# Changing a nanobody against a MarR family regulator

The target is a DNA-binding MarR family transcriptional regulator from Prosthecobacter.

Target sequence: MNLQIEIIRILREAVGHPLLLSVLRAQVDVRVRPRPLKAVVDDALSNLSAKGYIIESPNELDDADPYYQLDEKGEAFAAKQRL

Starting nanobody, numbered sequentially along the chain: QVQLQESGGGLVQAGGSLRLSCAASGSTSSIVAMGWYRQAPGKEREFVAGISRSGRPRYADSVKGRFTISRDNDTVYLQMNSLKPEDTAVYYCAANSVDRGPSGRVELYWGQGTQVTVSS

This is the structural model for those sequences.
């Protein structure tokens, strides 16, 4: 386990500051083995967002690089898992 | 840290043109996007134009076709054509910068602003 948990862990470690997608991808590439394909990361982000674990926010300066942060459900999950 | 310095503002008649510049200094290698916002009296600051590190531009609907953003290394430009009185505002340069530390924290930096006044 697993890419979705690592994404939640990365976002938890940002201590309430949203991360750019580009930063989140770089952190996943460092932490996750084998290195996931870009599409696999994209699917994980979509699933986490649909389930209410994370929030995507627009980046007005660059719409290809949105922000992500934990939503209420993601924060509760991270606390329970001691992330 | 990143510092942003705007220039090029001033008074211009409607239909005229101005070119704004924003020079970034400091930890500029950490900058991943730059752009312009504006704030008119009594209104909230609003997005005008942005440009990614790769040079991909985007624009607010109100300025499309009249304004062009461009970037040369750590300097960003806003060419403003066909100016209208409603373009009157303080224009602010903004930059996204990624902290090199382990958190990857993203900071948004602002310039001091430059006044653009379009007379009818």
């Amino acid at each position: 386990m697993n890419l979705q948990i690592e994404i939640i862990r990365i976002l938890r470690e940002a201590v309430g500051h949203p991360l750019l997608l580009s930063v989140l991808r770089a952190q996943v590439d460092v932490r996750v083995r084998p290195r996931p394909l870009k599409a696999v990361v994209d699917d994980a982000l979509s699933n986490l967002s649909a389930k209410g674990y994370i929030i995507e926010s627009p980046n007005e300066l660059d719409d290809a690089d949105p922000y992500y942060q934990l939503d209420e459900k993601g924060e509760a999950f991270a606390a329970k898992q001691r992330l | 840290q990143v510092q942003l310095q705007e220039s090029g503002g001033g008074l211009v008649q409607a239909g005229g043109s101005l070119r704004l510049s924003c020079a970034a200094s400091g930890s500029t290698s950490s900058i991943v996007a730059m752009g312009w916002y504006r704030q008119a009296p009594g209104k909230e600051r609003e997005f005008v134009a942005g440009i990614s590190r790769s040079g991909r531009p985007r624009y607010a609907d109100s300025v499309k076709g009249r304004f062009t953003i461009s970037r040369d290394n750590d300097t960003v430009y806003l060419q403003m054509n066909s100016l209208k009185p409603e373009d009157t505002a303080v224009y602010y340069c903004a930059a996204n910068s990624v902290d090199r530390g382990p958190s990857g924290r993203v900071e948004l930096y602002w310039g001091q602003g430059t006044q653009v006044t379009v007379s009818s």

All structures and effects described here come from computer predictions of the interface, not from measurement.

## G35L/R58T/V98I

Compared with the starting nanobody, the first reference, G35L/R58T/V98I was expected to hurt severely. The complex could no longer be modelled reliably. Binder Arg58 in CDR2 had formed a salt bridge with target Asp63 and a hydrogen bond to the Glu60 backbone, while binder Gly35 had grazed target Leu61 and binder Val98 had rested on target Val23. Lost charge or added bulk could have been responsible.

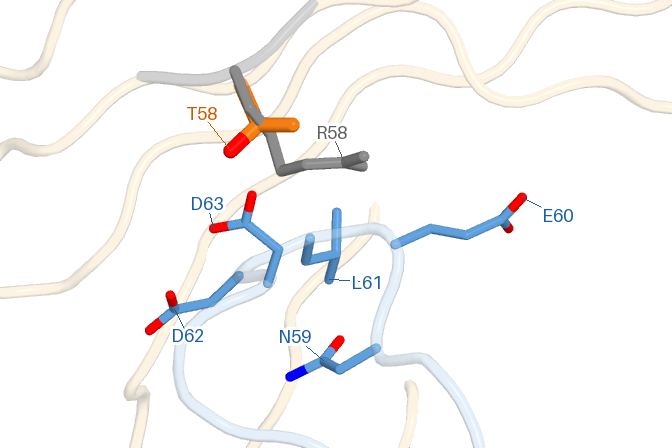
R58T overlaid on the earlier pose near target Asn59 to Asp63, with the old side chain gray, the new one orange and target residues blue. Throughout, dashed lines are the polar contacts of just the one model drawn; the text counts only contacts that most of the models share.

## P102S/V106A

The CDR3 pair P102S/V106A was expected to help, and this design became the reference. Serine gave up the proline's faint contact with target Gln27. Alanine kept the valine's contact with target Leu20 but not with Tyr67, and binder Asn96 lost its hydrogen bond to target Asn59. These losses did not explain the gain.

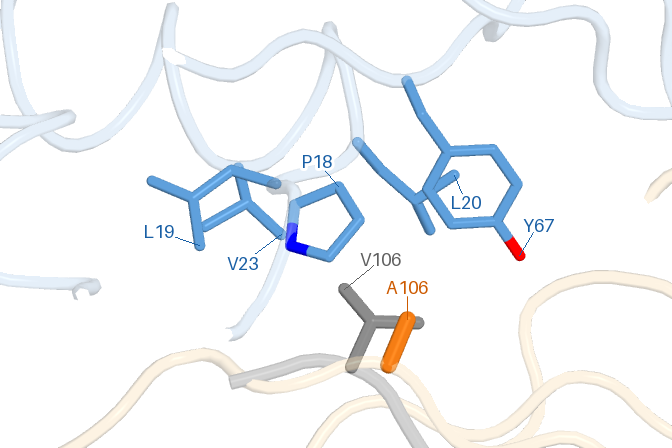
V106A beside target Leu19, Leu20 and Tyr67.

## S52K/R56P/R105K

A large setback was predicted for S52K/R56P/R105K. The binder's new Lys52 paired with target Asp62, but Pro56 could not replace the arginine's salt bridges to Asp62 and Asp63. Binder Lys105 also lacked the arginine's hydrogen bond and packing with target His17. The new charge pair apparently did not cover these losses.

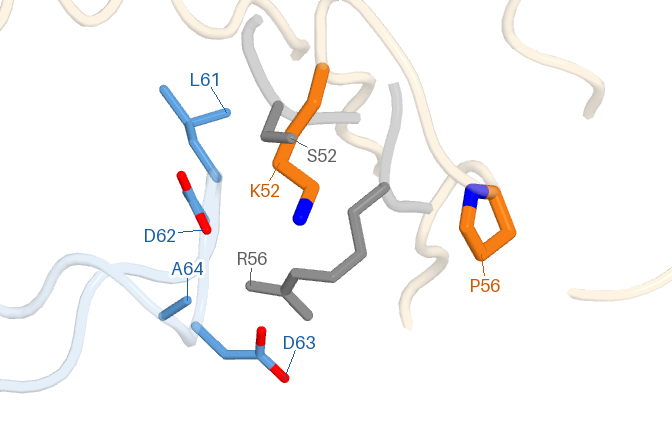
S52K and R56P near target Asp62 and Asp63.

## V98H

V98H was expected to make little difference and was not kept. Histidine in CDR3 preserved the contact with target Val23 and added a hydrogen bond to Ser22. Elsewhere, binder Asn96 gained contacts with target Leu20 and Asn59, while binder Arg105 lost its hydrogen bond to target His17. The position seemed to have room for a ring.

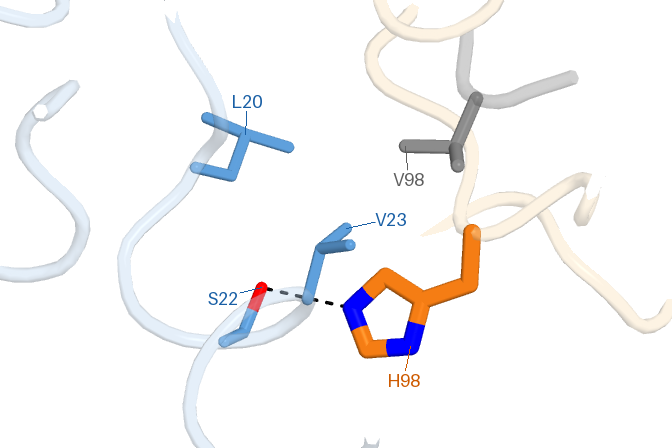
V98H beside target Leu20, Ser22 and Val23.

## L108G

L108G was expected to hurt. Binder Leu108 in CDR3 had only brushed target Leu61, and glycine made no lasting contact. So small a loss hardly explained the result, although the leucine may have supported the loop, which glycine would leave more flexible.

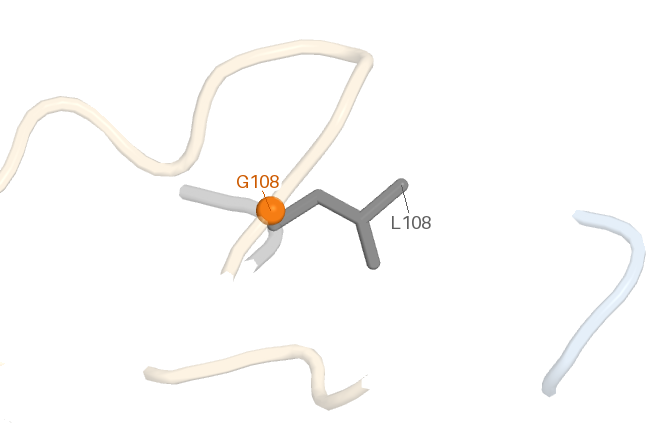
L108G with the old binder overlaid on the new pose, where no target residue is near enough to be drawn.

## R56Y

With R56Y, the predicted harm was large. Binder Arg56 in CDR2 had bridged target Asp62 and Asp63, whereas the neutral tyrosine found no stable partner. Binder Arg105 also lost its hydrogen bond to target His17. An aromatic ring appeared to be a poor substitute for positive charge beside this acidic loop.

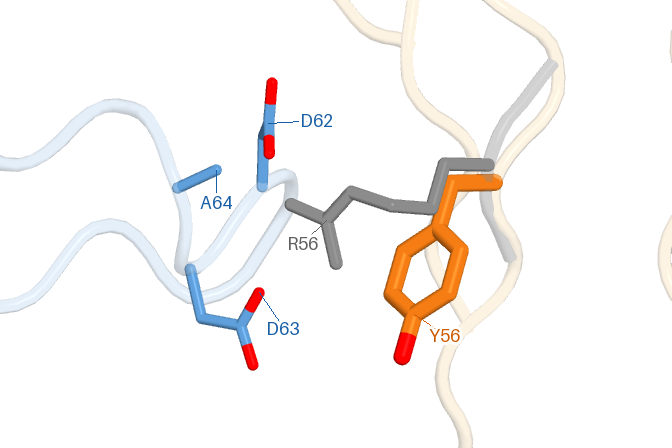
R56Y near target Asp62, Asp63 and Ala64.

## R56Q

R56Q was also expected to hurt, though less than tyrosine. Glutamine can donate hydrogen bonds, yet it made no lasting contact in place of the salt bridges to target Asp62 and Asp63. Polarity without the arginine's charge and reach was apparently insufficient.

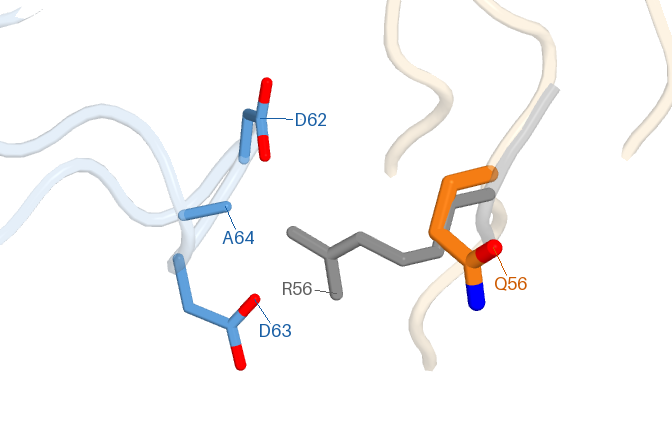
R56Q near target Asp62, Asp63 and Ala64.

## G35Y

On its own, G35Y was expected to hurt badly. No dependable binding arrangement emerged. Binder Gly35 in CDR1 had lain at the edge of contact with target Leu61, and its lack of a side chain probably left space that the leucine needed.

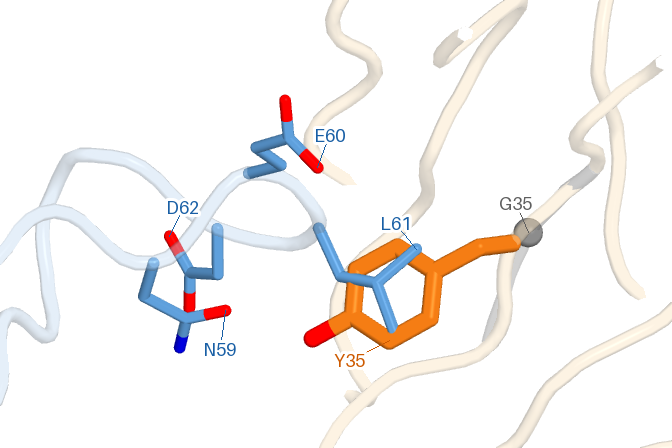
G35Y overlaid on the earlier pose near target Asn59 to Asp62.

## S52D

The prediction for S52D was unfavorable. Binder Ser52 in CDR2 had rested against target Asp62, so aspartate placed a negative charge beside another. Repulsion was the likely cause, and binder Ala33 also lost its contact with target Leu61.

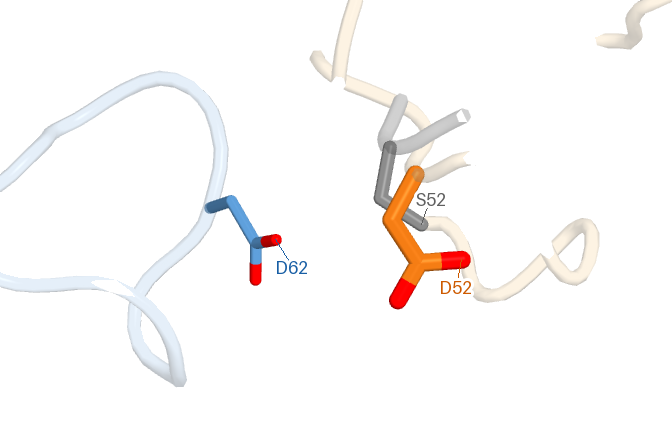
S52D beside target Asp62.

## S52E/A106I

Together, S52E/A106I were expected to do serious harm. The model could not place the binder with confidence. Glutamate put an acid where serine had met target Asp62, and isoleucine added bulk where alanine had met target Leu20. Repulsion would fit the aspartate result, but crowding could also have contributed.

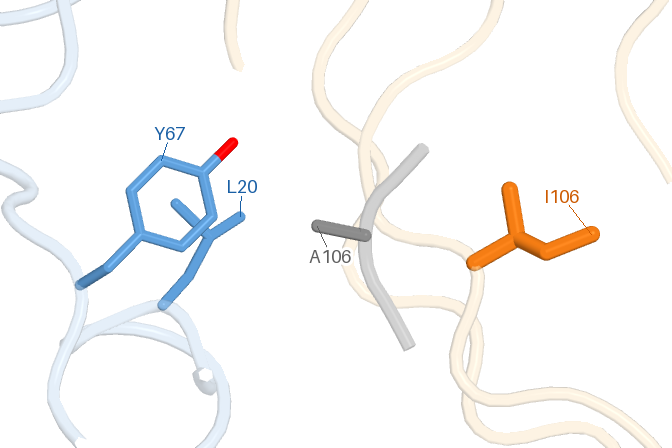
A106I near target Leu20 and Tyr67.

## R56K/A94G

R56K/A94G was expected to hurt greatly. Lysine kept the salt bridge to target Asp63 but lost the one to Asp62, perhaps because its amino group spans less than arginine's broad guanidinium. Binder Gly94 in CDR3 skimmed target Leu61 as alanine had, but may have loosened the base of the loop. Their separate effects were unknown.

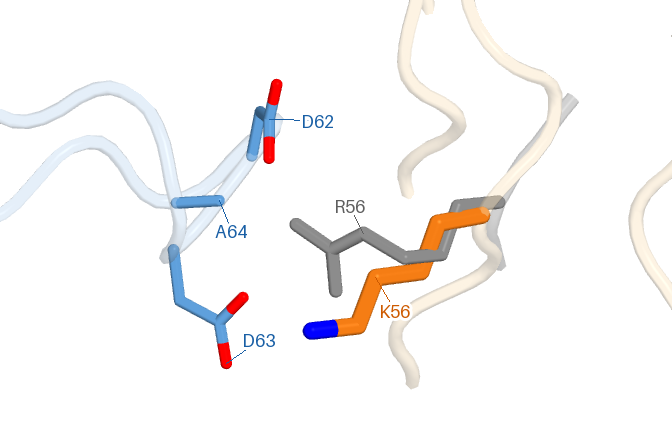
R56K near target Asp62, Asp63 and Ala64.

## G35S/A94L

For G35S/A94L, the expected damage was severe. No trustworthy model of the complex resulted. Binder Gly35 and Ala94 had each lightly touched target Leu61, so enlarging them together may have crowded it out.

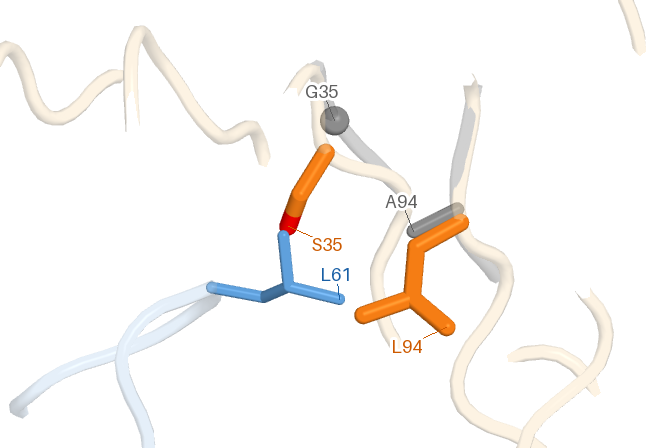
A94L and G35S overlaid on the earlier pose around target Leu61.

## A94L

A94L alone was expected to hurt, but less than it had with G35S. Leucine turned a marginal contact with target Leu61 into firm packing, while binder Arg105 lost its hydrogen bond to target His17. The closer contact may have strained the fit. The comparison also suggested that even serine at binder position 35 added harm, at least alongside Leu94.

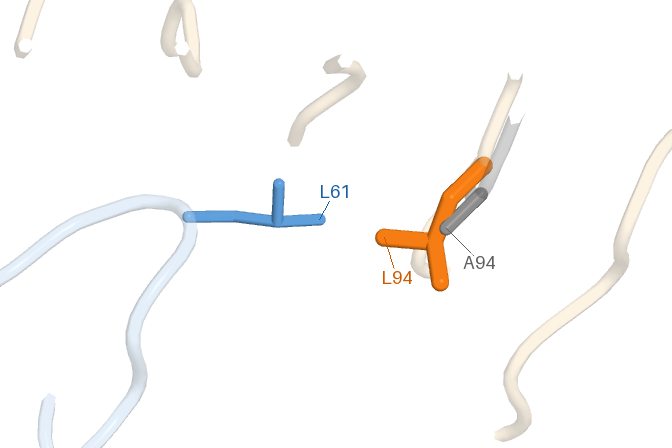
A94L beside target Leu61.

## G50Y

A heavy penalty was predicted for G50Y. The binder no longer had a reliable position on the target. Like Gly35, binder Gly50 in CDR2 had just reached target Leu61, and a tyrosine ring probably took up room required by the target's loop.

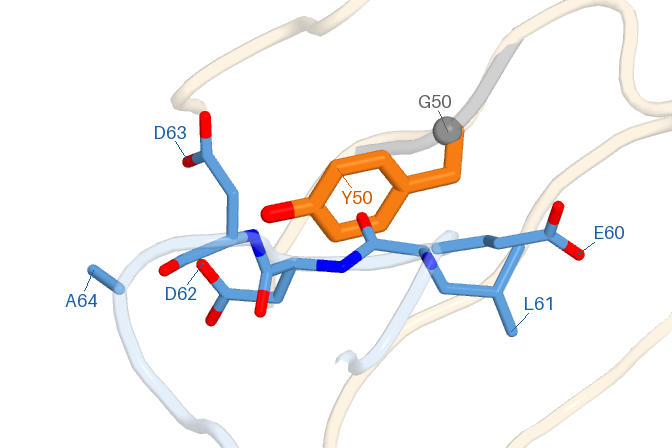
G50Y overlaid on the earlier pose near target Glu60 to Ala64.

## S52A/V98Y/G104L

S52A/V98Y/G104L was expected to help and replaced the reference. In CDR3, Tyr98 kept the valine's contact with target Val23, and Leu104 settled against Val23 and Gln27, where glycine had made only glancing contacts with Leu19 and Val23. Binder Ala52 had less contact with target Asp62 than serine had. Binder Asn96 gained contacts with target Leu20, Asn59 and Leu61, while binder Ala33 and Ala106 lost theirs with Leu61 and Leu20, respectively. Better coverage of the target helix around Val23 plausibly drove the gain.

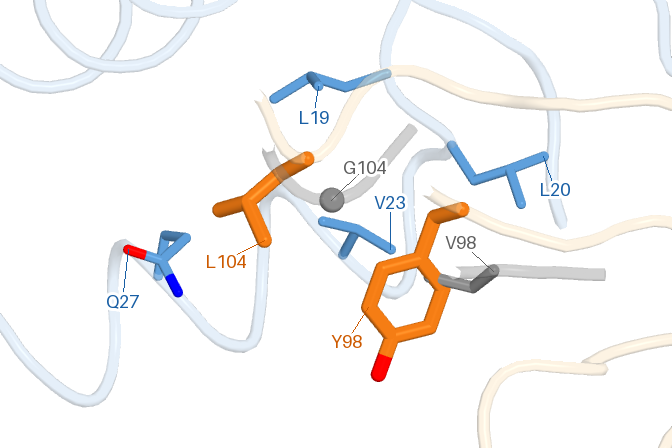
G104L and V98Y near target Leu19, Leu20, Val23 and Gln27.

## A52S

Restoring serine with A52S was expected to help further, making this design the reference. Either side chain only grazed target Asp62, so direct contact did not explain the difference. However, binder Val32 and Ala33 in CDR1 now met target Leu20 and Leu61, respectively, suggesting a subtle reseating. The preceding gain therefore probably came from V98Y, G104L or both.

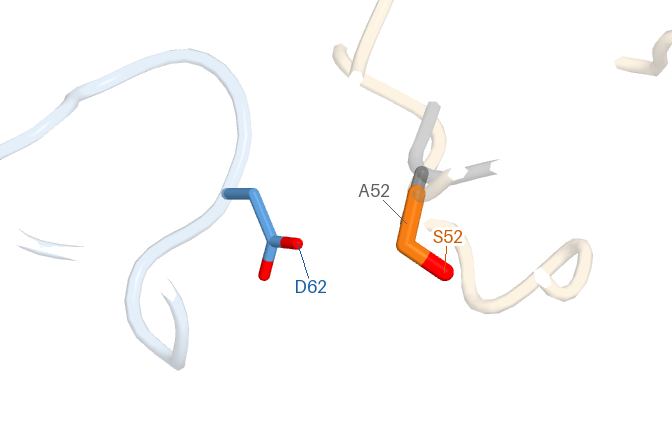
A52S beside target Asp62.

## R58K/L104G

R58K/L104G was expected to hurt. Lysine preserved the arginine's salt bridge to target Asp63 and its hydrogen bond to the Glu60 backbone, although binder Arg56 lost its own bridge to Asp63. Glycine gave up the leucine's packing against target Val23 and Gln27. Either the disturbed charge network or the uncovered helix could have accounted for the decline.

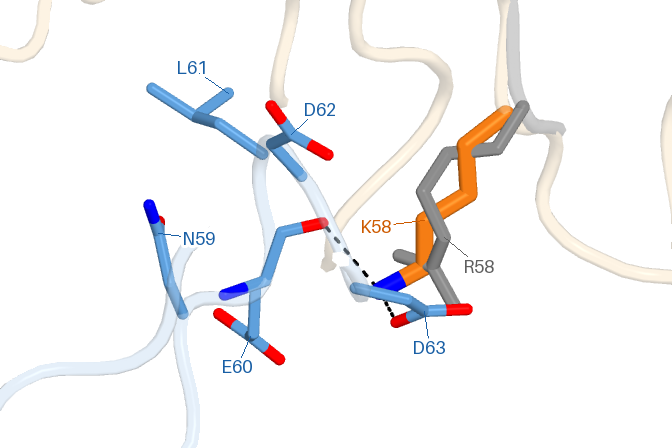
R58K near target Glu60, Asp62 and Asp63.

## Y98V/S103W/L104G

The predictions had Y98V/S103W/L104G hurting considerably. In CDR3, tryptophan reached target Glu13, Gln27 and Arg31, where serine had made only faint contacts with Glu13, Ala14 and Leu19. Binder Val98 still met target Val23, but Gly104 lost the leucine's hold on the helix. Binder Ala106 also lost its backbone hydrogen bond to target Pro18, and binder Val32 and Asn96 lost packing. The tryptophan's new contacts apparently could not compensate.

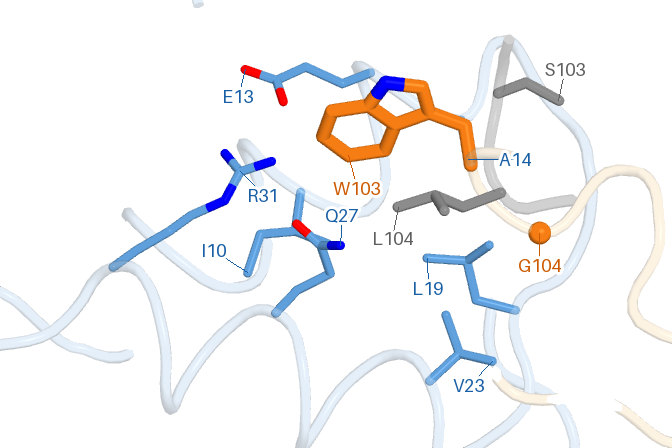
S103W and L104G near target Glu13, Val23, Gln27 and Arg31.

## A106S

A106S was expected to hurt. Binder Ala106 had nestled against target Leu19 and Tyr67, with a backbone hydrogen bond to Pro18. Serine kept the Leu19 contact but bonded to the Leu20 backbone instead, and binder Leu104 and Asn96 lost contact with target Val23 and Leu61, respectively. The hydroxyl may have drawn CDR3 into a less favorable position.

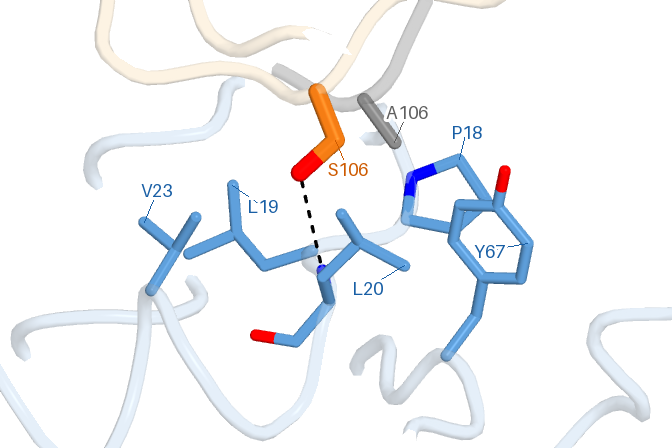
A106S beside target Pro18, Leu19, Leu20 and Tyr67.

## What the target wants from a binder

The best design was the reference established by A52S, which differed from the start by V98Y/P102S/G104L/V106A. Its interface was modelled with confidence, and its predicted binding was far better than that of the starting nanobody.

Final sequence: QVQLQESGGGLVQAGGSLRLSCAASGSTSSIVAMGWYRQAPGKEREFVAGISRSGRPRYADSVKGRFTISRDNDTVYLQMNSLKPEDTAVYYCAANSYDRGSSLRAELYWGQGTQVTVSS

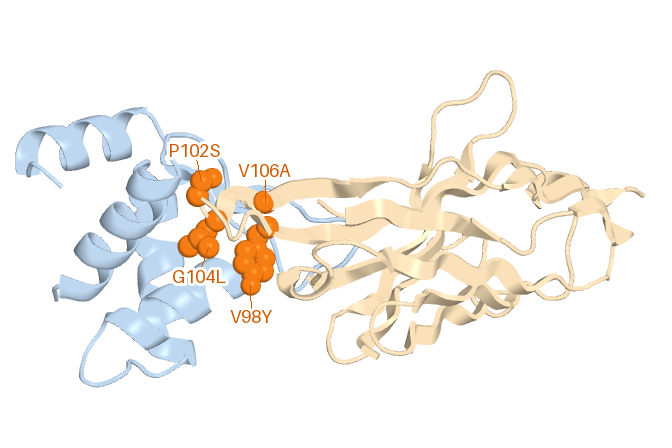
The whole final complex, with the target pale blue, the binder pale orange and the side chains that differ from the start as orange spheres.

At the target's acidic loop, the predictions favored positive charge: binder Arg56 paired with Asp62 and Asp63, and binder Arg58 engaged Asp63 and the Glu60 backbone. Neutral replacements at position 56 hurt, and lysine at either position appeared only in poorer designs with other changes. Binder position 52 did best with serine and poorly with acids.

Around target Leu61, the predictions favored leaving room, with glycine at binder positions 35 and 50, alanine at 94, and Leu108 retained. Framework Tyr37 and Phe47, which were never varied, lay against target Glu60 and Leu61. Binder Ala33 and Asn96 also met Leu61, and Asn96 formed hydrogen bonds to target Asn59 and Tyr67.

Along the target's helix and the loop before it, the predictions favored largely nonpolar cover: binder Tyr98 and Leu104 on Val23, Val32 on Leu20, and a small Ala106 against Leu19 and Tyr67, with Arg105 resting on His17. The changes to avoid were removing charge opposite the aspartates, placing acids beside them, crowding Leu61 and adding a hydroxyl at binder position 106.